Target, a pyridoxamine 5'-phosphate oxidase N-terminal domain-containing protein: MIKLTEEMRDLVSNSRFSGNPCVIATSDTSGTPNCAYIGTMLATDDHTFIYRDRSGHMPSGNIEENLKVVMLFRHAQRQIGWKFRCTSYVHRQGPVYEDGIKRLTDADLITDPEIESAIVVLDVHQVLTLFGEVLQEREPPIGW

Starting minibinder: QSYLYRLMDEEEFAEQVRILAALYERYQDQGKERQAQETLELAHEMLQAAAEKGYNIPVKSPRLSEALTEYVREN

In silico complex, binder last:
Amino acid sequence: MIKLTEEMRDLVSNSRFSGNPCVIATSDTSGTPNCAYIGTMLATDDHTFIYRDRSGHMPSGNIEENLKVVMLFRHAQRQIGWKFRCTSYVHRQGPVYEDGIKRLTDADLITDPEIESAIVVLDVHQVLTLFGEVLQEREPPIGW
Amino acid sequence: QSYLYRLMDEEEFAEQVRILAALYERYQDQGKERQAQETLELAHEMLQAAAEKGYNIPVKSPRLSEALTEYVREN
Repeated sequence: MIKLTEEMRDLVSNSRFSGNPCVIATSDTSGTPNCAYIGTMLATDDHTFIYRDRSGHMPSGNIEENLKVVMLFRHAQRQIGWKFRCTSYVHRQGPVYEDGIKRLTDADLITDPEIESAIVVLDVHQVLTLFGEVLQEREPPIGW
Repeated sequence: QSYLYRLMDEEEFAEQVRILAALYERYQDQGKERQAQETLELAHEMLQAAAEKGYNIPVKSPRLSEALTEYVREN
């Protein structure tokens, strides 16, 4: 079962403001990896994150070919963090997009809601320690 | 109730199911049976969520449609 703790949701949602940006790791169907810093990560409930992918940034291209991603967060000062294995879903218009833009704007994570972009929804399947121990897993599991 | 499923309308369900169908066929073509099975299970979950909202989402991939029919029989 996935249930993000209040601490996980708070630290990740404030990651930009603490200077501890999240990292998204993606790959294409061939397994070619990519990483990017994400400054707009926000928890939307106890098993979901969203972020904005702007035109010209890399992660959304890979997730259309391989929906599995890892989100990495570490708070350097508090020496705490997690890895999140997620499936990802890209929205460039419609109710999910509009809600995501509103949430990120209301949280002061974006200031330019009119820019052409995508909202990426991360559905959490595993929560891991920074060293790879599984703390939580969604039922039924998928392979990782 | 998942954030994603709560917010998606009928057109969004159809689009995401189409993406999952394309991914399923790609994994099959590559011989990646485990990844294809995982994609099938995700598609089933999404179609169930759509049905609970009263949406009738067409599965236009014959391969995915046939696999989903068998998956439902076995589960």

All structures and changes in binding described here were computed, and none was measured.

## Mutant 1: E45K

Set against the starting design, E45K was predicted to be a roughly equivalent binder. E45, in the binder's third helix, had formed a salt bridge with target R138. Lysine put a positive charge beside that arginine, and the binder shifted on the target. The small net effect suggested that the bridge contributed little, or that the shift made up for its loss. The starting design remained the current lead.

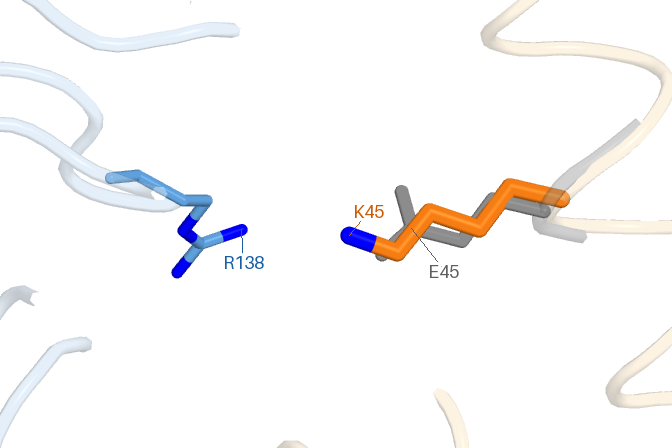
E45K beside target R138, with the old side chain in gray, the new one in orange and the target in blue. Throughout, dashed lines are the polar contacts of just the one model drawn; the text follows the consensus of the predictions, so the two can differ.

## Mutant 2: M46W

The predicted affinity of M46W decreased. M46, also in binder helix 3, had rested against target Y89, whereas the mutant could not be placed on the target with confidence. A rigid indole may have been too bulky for a space that suited flexible methionine, though there were no reliable contacts to confirm this. M46 was kept.

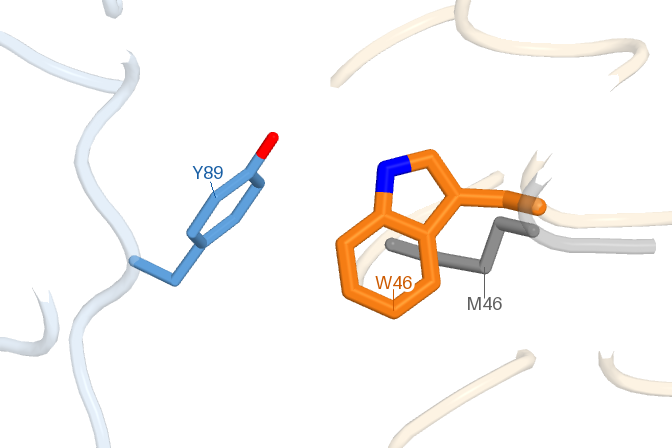
M46W beside target Y89.

## Mutant 3: L4M

Modelled engagement of the target by L4M intensified greatly. L4, in binder helix 1, had lain against target Y89 and V121, and methionine kept both while also reaching V96. The binder shifted, its R6 forming a salt bridge with target D45 and its L7 meeting target V96. The longer, unbranched side chain probably let the helix settle better on this hydrophobic patch. L4M became the current lead.

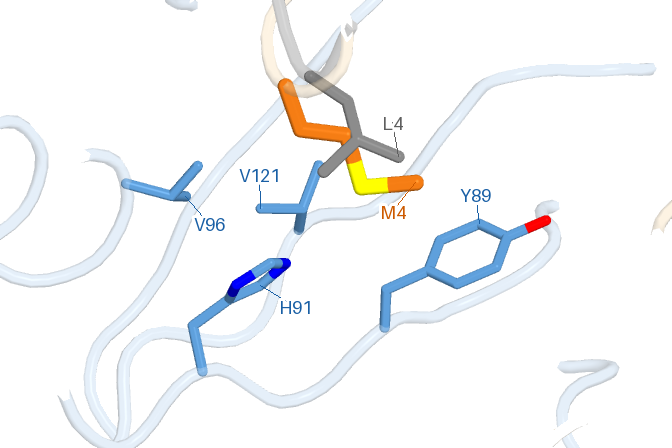
L4M among target Y89, H91, V96 and V121.

## Mutant 4: M4F

For M4F, the computed change in binding was a decrease. Phenylalanine retained target Y89, V96 and V121 and added D123. Next door, binder Y3 lost its contact with target V121 and D99, including the hydrogen bond to D99, and binder R34 came near the like charge of target K68. New hydrogen bonds, from binder S2 to target D123 and from the Y3 backbone to target D45, apparently did not compensate. The ring may have crowded Y3, and M4 was kept.

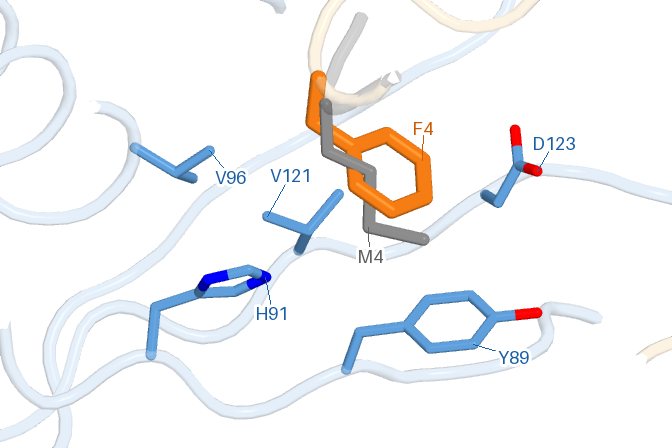
M4F among target Y89, H91, V96, V121 and D123.

## Mutant 5: E38D/L42M

Compared with the current lead, E38D/L42M was predicted to be a weaker binder. Both changes lay in binder helix 3. Aspartate preserved the salt bridge to target K68 but, being shorter, lost the hydrogen bond to the backbone of target G143. M42 stayed on target T87 while trading L67 for H125. The reduced reach at position 38 was a plausible cost, but neither change was isolated. Both were dropped.

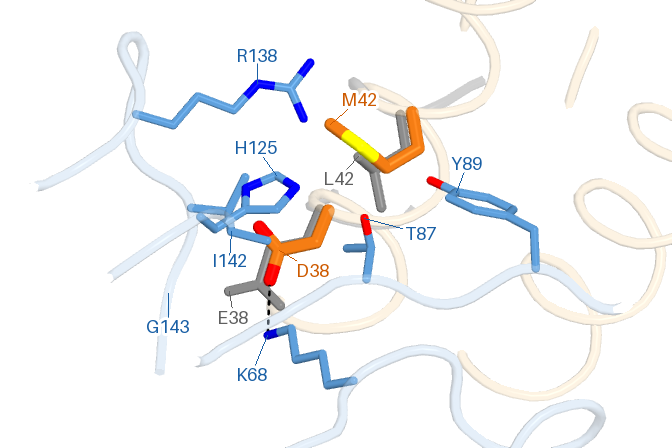
E38D/L42M with nearby target residues, including K68, T87, H125 and G143.

## Mutant 6: Q16H

The computed affinity of Q16H increased. Q16, in binder helix 2, had touched target H91 and hydrogen-bonded to the backbone of target V90. Histidine did the same and also leaned on target Y89, while binder E38 gained contact with target I142. A compact polar ring seemed to suit this strand, adding packing without giving up the hydrogen bond. Q16H joined L4M in the current lead.

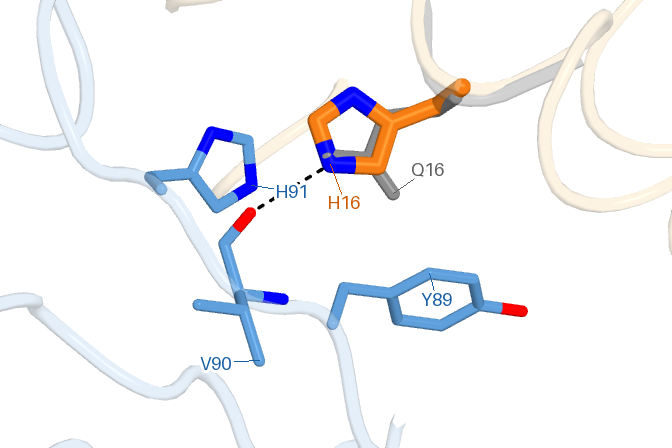
Q16H beside target Y89, V90 and H91.

## Mutant 7: M4A

Predicted engagement of the target by M4A waned. Where methionine had spanned target Y89, V96 and V121, alanine reached only V121. A methyl group probably left much of the hydrophobic patch uncovered, and the change was discarded.

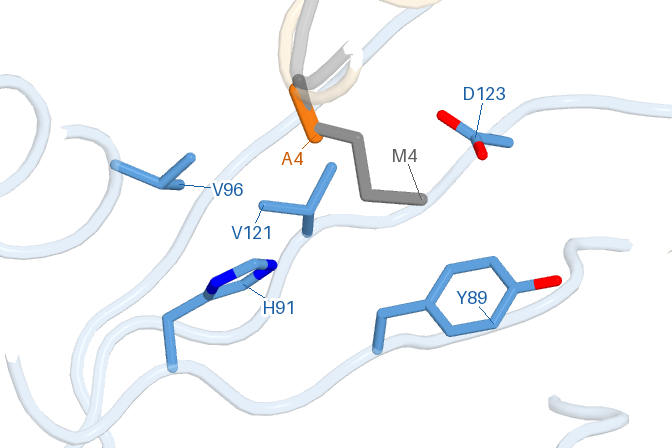
M4A with target Y89, H91, V96, V121 and D123.

## Mutant 8: H16Y

H16Y produced a large decrease in computed binding. Tyrosine kept histidine's contacts with target Y89 and H91 and a hydrogen bond to the V90 backbone, and it added packing against V90. Elsewhere, binder Y3 lost touch with target R103. These differences did not explain so large a drop, although the longer ring may have been hard to accommodate. H16 stayed.

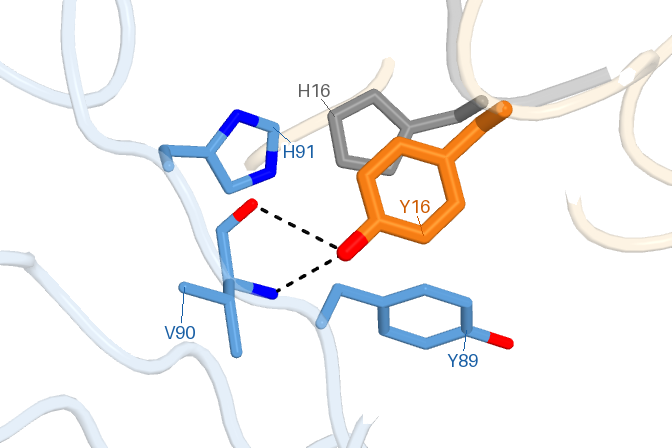
H16Y beside target Y89, V90 and H91.

## Mutant 9: M4Q/L42I

Set against the current lead, M4Q/L42I was modelled as a far weaker binder. Glutamine still met target Y89, V96 and V121 and added a hydrogen bond to H91, while I42 touched target L67 as leucine had. Binder Y3 no longer rested against target D99. Burying a polar amide in a hydrophobic patch may have cost more than the new bond returned, though a share for L42I could not be excluded. Neither change was kept.

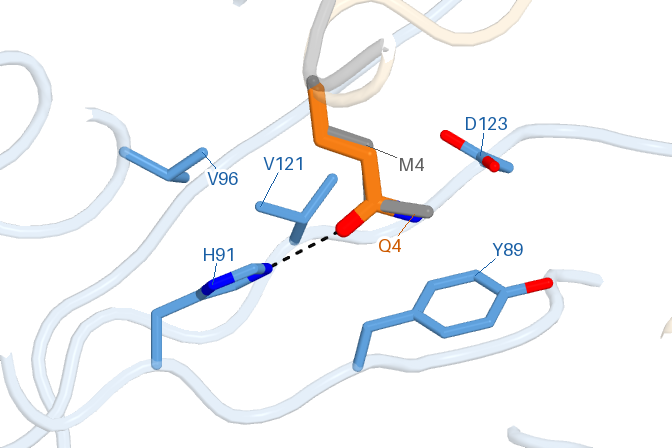
M4Q among target Y89, H91, V96, V121 and D123.

## Mutant 10: E12R/R26M/E41D

The predicted affinity of E12R/R26M/E41D fell sharply. In binder helix 2, E12 had hydrogen-bonded to target H91, and R26 had only grazed target T29, E64 and E65. E41, in helix 3, had brushed target I142. The mutant had no dependable placement. Charge reversal at position 12 was the likeliest cause, since E12 had the clearest interaction, but the effects could not be separated. The current lead stood.

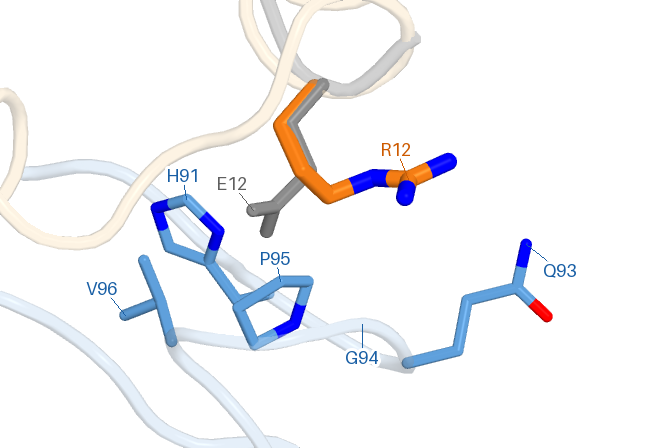
E12R, laid onto the earlier design's pose, with target H91, Q93, G94, P95 and V96.

## Mutant 11: M4I

Modelled engagement by M4I waned steeply. Isoleucine held target Y89 and V121, but both it and binder L7 lost target V96. Binder H16 switched its hydrogen bond from the target's V90 backbone to H91, and binder E45 approached the like charge of target D123. Branching close to the backbone may have changed how helix 1 sat, so hydrophobicity alone appeared insufficient here. M4 was retained.

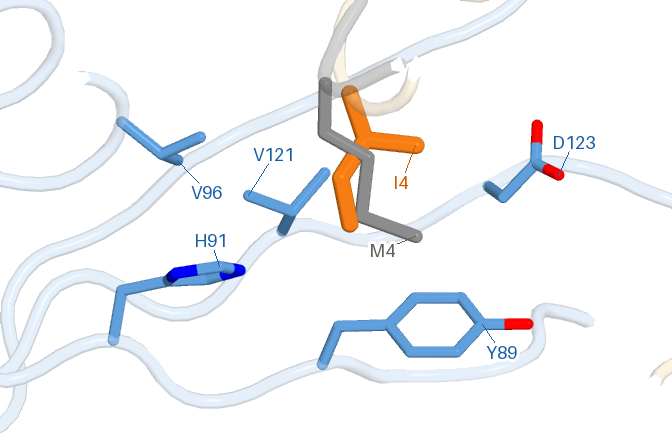
M4I with target Y89, H91, V96, V121 and D123.

## Mutant 12: E12W

For E12W, the predicted change in binding was a large decrease. Glutamate had hydrogen-bonded to target H91, and with tryptophan in its place no trustworthy arrangement of the complex emerged. This single change showed that binder position 12 was sensitive, perhaps to added bulk, to loss of the acid, or to both. It was not carried forward.

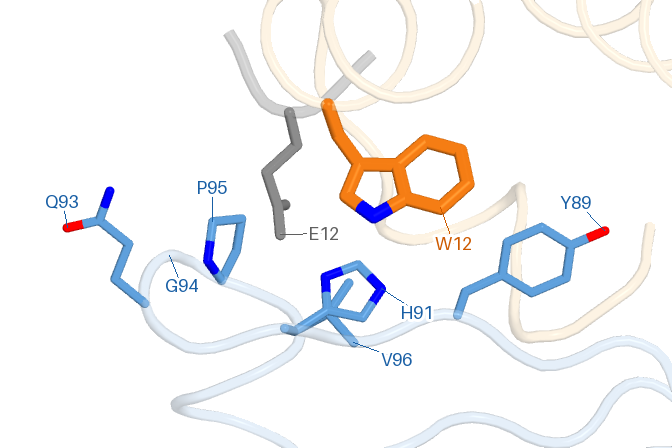
E12W with target Y89, H91, Q93, G94, P95 and V96.

## Mutant 13: Y3F/H16N/E38I

Relative to the current lead, Y3F/H16N/E38I was predicted to be a much weaker binder. In helix 1, F3 kept target T44, T48, I50 and V121 but lost D99 and R103. N16 only skimmed target Y89, V90 and H91. I38 stayed against target I142 but gave up the salt bridge to K68 and the hydrogen bond to the G143 backbone. Each change removed polar interactions, so none could be blamed alone, and all were dropped.

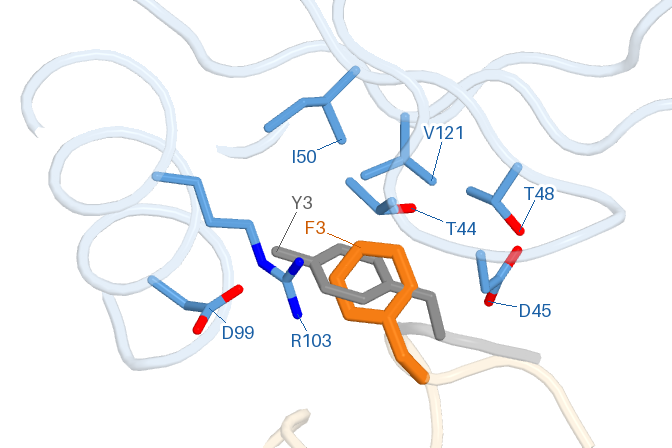
Y3F among target T44, D45, T48, I50, D99, R103 and V121.

## Mutant 14: Y3S/M4I/E12L

The computed affinity of Y3S/M4I/E12L decreased greatly. Binder Y3 and M4 had packed broadly against the target, with Y3 hydrogen-bonded to target D99 and binder E12 to target H91. None of the replacements held a stable contact, and the binder took up a different pose. M4I had already been damaging alone, so the cost of the other changes was unclear. The current lead was unchanged.

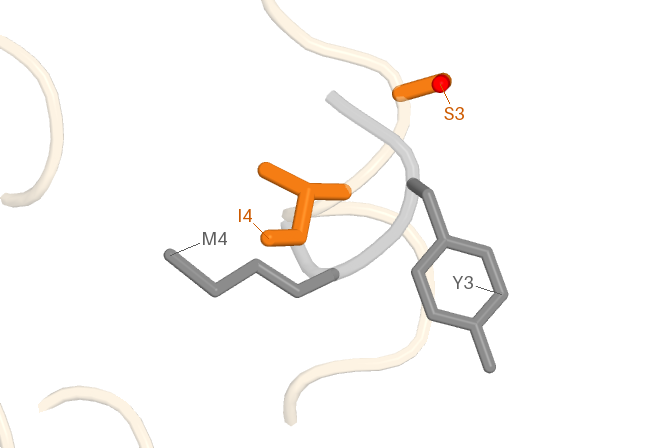
Y3S/M4I, with the old binder laid onto the new pose and no target residue near enough to draw.

## Mutant 15: Y3F

Predicted engagement by Y3F alone waned sharply. The ring still lay against target T44, T48, I50 and V121, but the hydrogen bond to target D99 vanished along with the packing on D99 and R103. A new contact between binder M4 and target H91 did not offset this. Since only a hydroxyl had been removed, that group appeared to be an important tie to the target helix bearing D99. Y3 was kept.

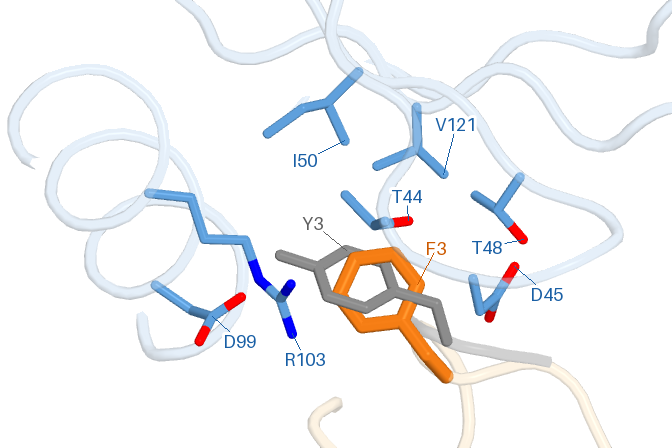
Y3F with target T44, D45, T48, I50, D99, R103 and V121.

## Mutant 16: E12D/L20M

E12D/L20M gave an increase in computed binding. Both changes lay in binder helix 2. D12 lost the hydrogen bond to target H91 and only brushed that residue and the stretch from Q93 to V96. L20 had lightly touched target L67 and Y89, and M20 grazed only L67. Binder R34 and E45 neared like charges at target K68 and D123, respectively, and binder L42 left target L67. The contacts did not explain the gain, and both changes entered the current lead without separate credit.

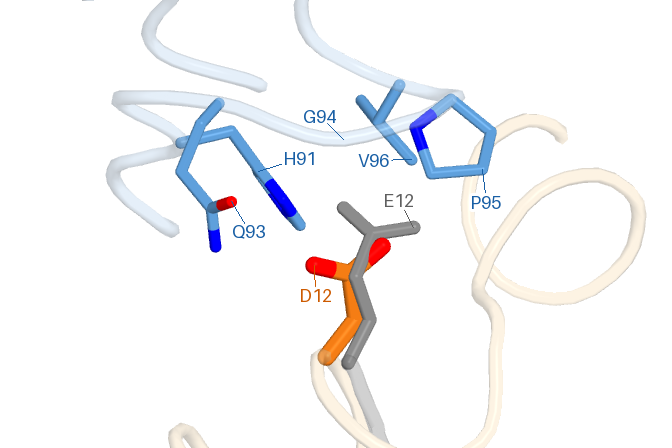
E12D near target H91, Q93, G94, P95 and V96.

## Mutant 17: D9S/E15R/I19N

Set against the current lead, D9S/E15R/I19N was predicted to be a stronger binder. S9, in the loop after helix 1, touched target P95 as aspartate had, and position 19 in helix 2 made no lasting contact before or after. E15 had only grazed target Q93, whereas R15 hydrogen-bonded to target H91 and the V90 backbone.

Binder H16 moved its hydrogen bond from that backbone to H91, which binder D12 now also rested against. Binder Y3 lost target V121 but gained a backbone hydrogen bond to target D45. Arginine's reach offered the most visible explanation, although it was not tested alone. All three changes were carried forward.

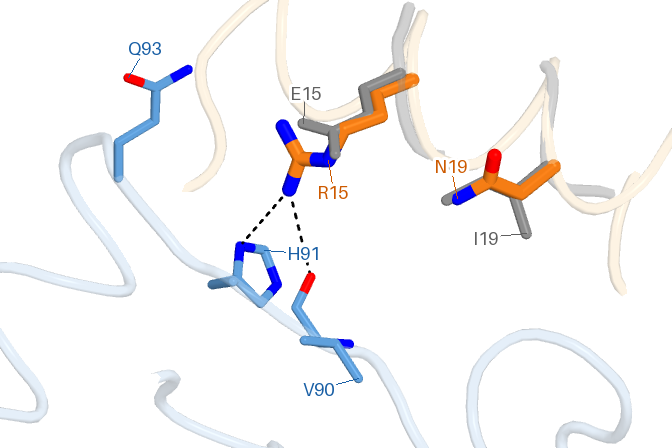
E15R/I19N with target V90, H91 and Q93.

## Mutant 18: D12L

The modelled affinity of D12L dropped steeply. Leucine kept the contact with target H91 and added P95, but binder S9 lost P95, binder R15 lost its hydrogen bond to H91, and the binder Y3 backbone lost its bond to target D45. The aspartate may have helped hold nearby R15 in place, which a hydrophobic side chain would do poorly. D12 was retained.

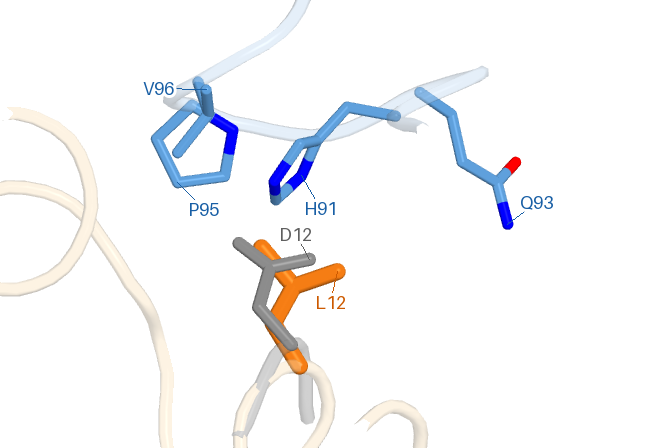
D12L near target H91, Q93, P95 and V96.

## Mutant 19: E38R

Predicted engagement of the target by E38R waned. Arginine stayed against target G143, reached W144 and hydrogen-bonded to the backbone of both. However, the salt bridge with target K68 gave way to a pairing of positive charges, and binder D12 lost contact with target H91. Matching the charge of K68 seemed to matter more than the added contacts, and E38 stayed.

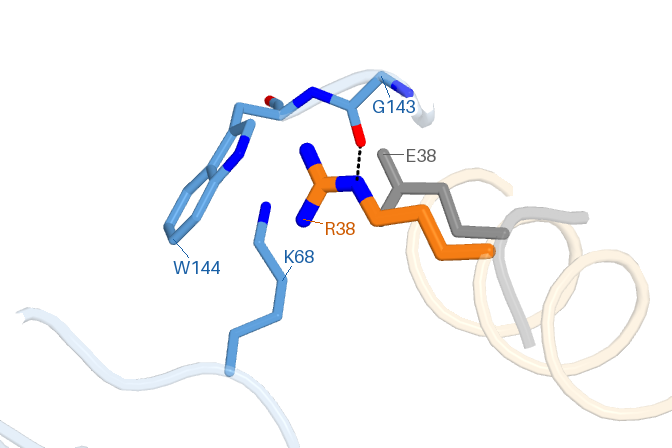
E38R beside target K68, G143 and W144.

## The best design and what the target favored

The best design was mutant 17, which carried L4M/D9S/E12D/E15R/Q16H/I19N/L20M and was predicted to bind far better than the start, with a confidently modelled interface.

Its sequence: QSYMYRLMSEEDFARHVRNMAALYERYQDQGKERQAQETLELAHEMLQAAAEKGYNIPVKSPRLSEALTEYVREN

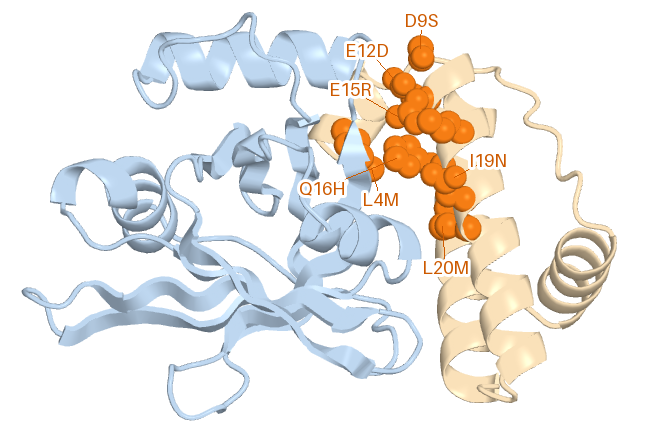
The whole final complex, with the target in pale blue, the binder in pale orange and side chains that differ from the start as orange spheres.

In binder helix 1, the predictions favored tyrosine at position 3, with its ring against target T44 and T48 and its hydroxyl bonded to D99. At position 4 they favored flexible, unbranched methionine on the hydrophobic patch around target Y89 and V121. Leucine, isoleucine, alanine and phenylalanine all fared worse there, as did glutamine in a double mutant.

In helix 2, they favored polar side chains around target V90 and H91. Histidine at position 16 did better than glutamine and much better than tyrosine, and every lead had an acidic residue at position 12. Arginine at position 15 supplied hydrogen bonds to the same strand, though it, like S9, D12, N19 and M20, was introduced only alongside other changes.

In helix 3, they favored glutamate at position 38, opposite target K68, and methionine over tryptophan at position 46, against target Y89. Position 45 tolerated charge reversal despite its salt bridge.

The predictions argued against removing the hydroxyl of binder Y3, placing large rings at binder positions 4, 12, 16 or 46, making position 12 hydrophobic, or facing target K68 with a positive charge. Extra contacts at a changed residue were a poor guide to predicted binding when other binder residues lost their own.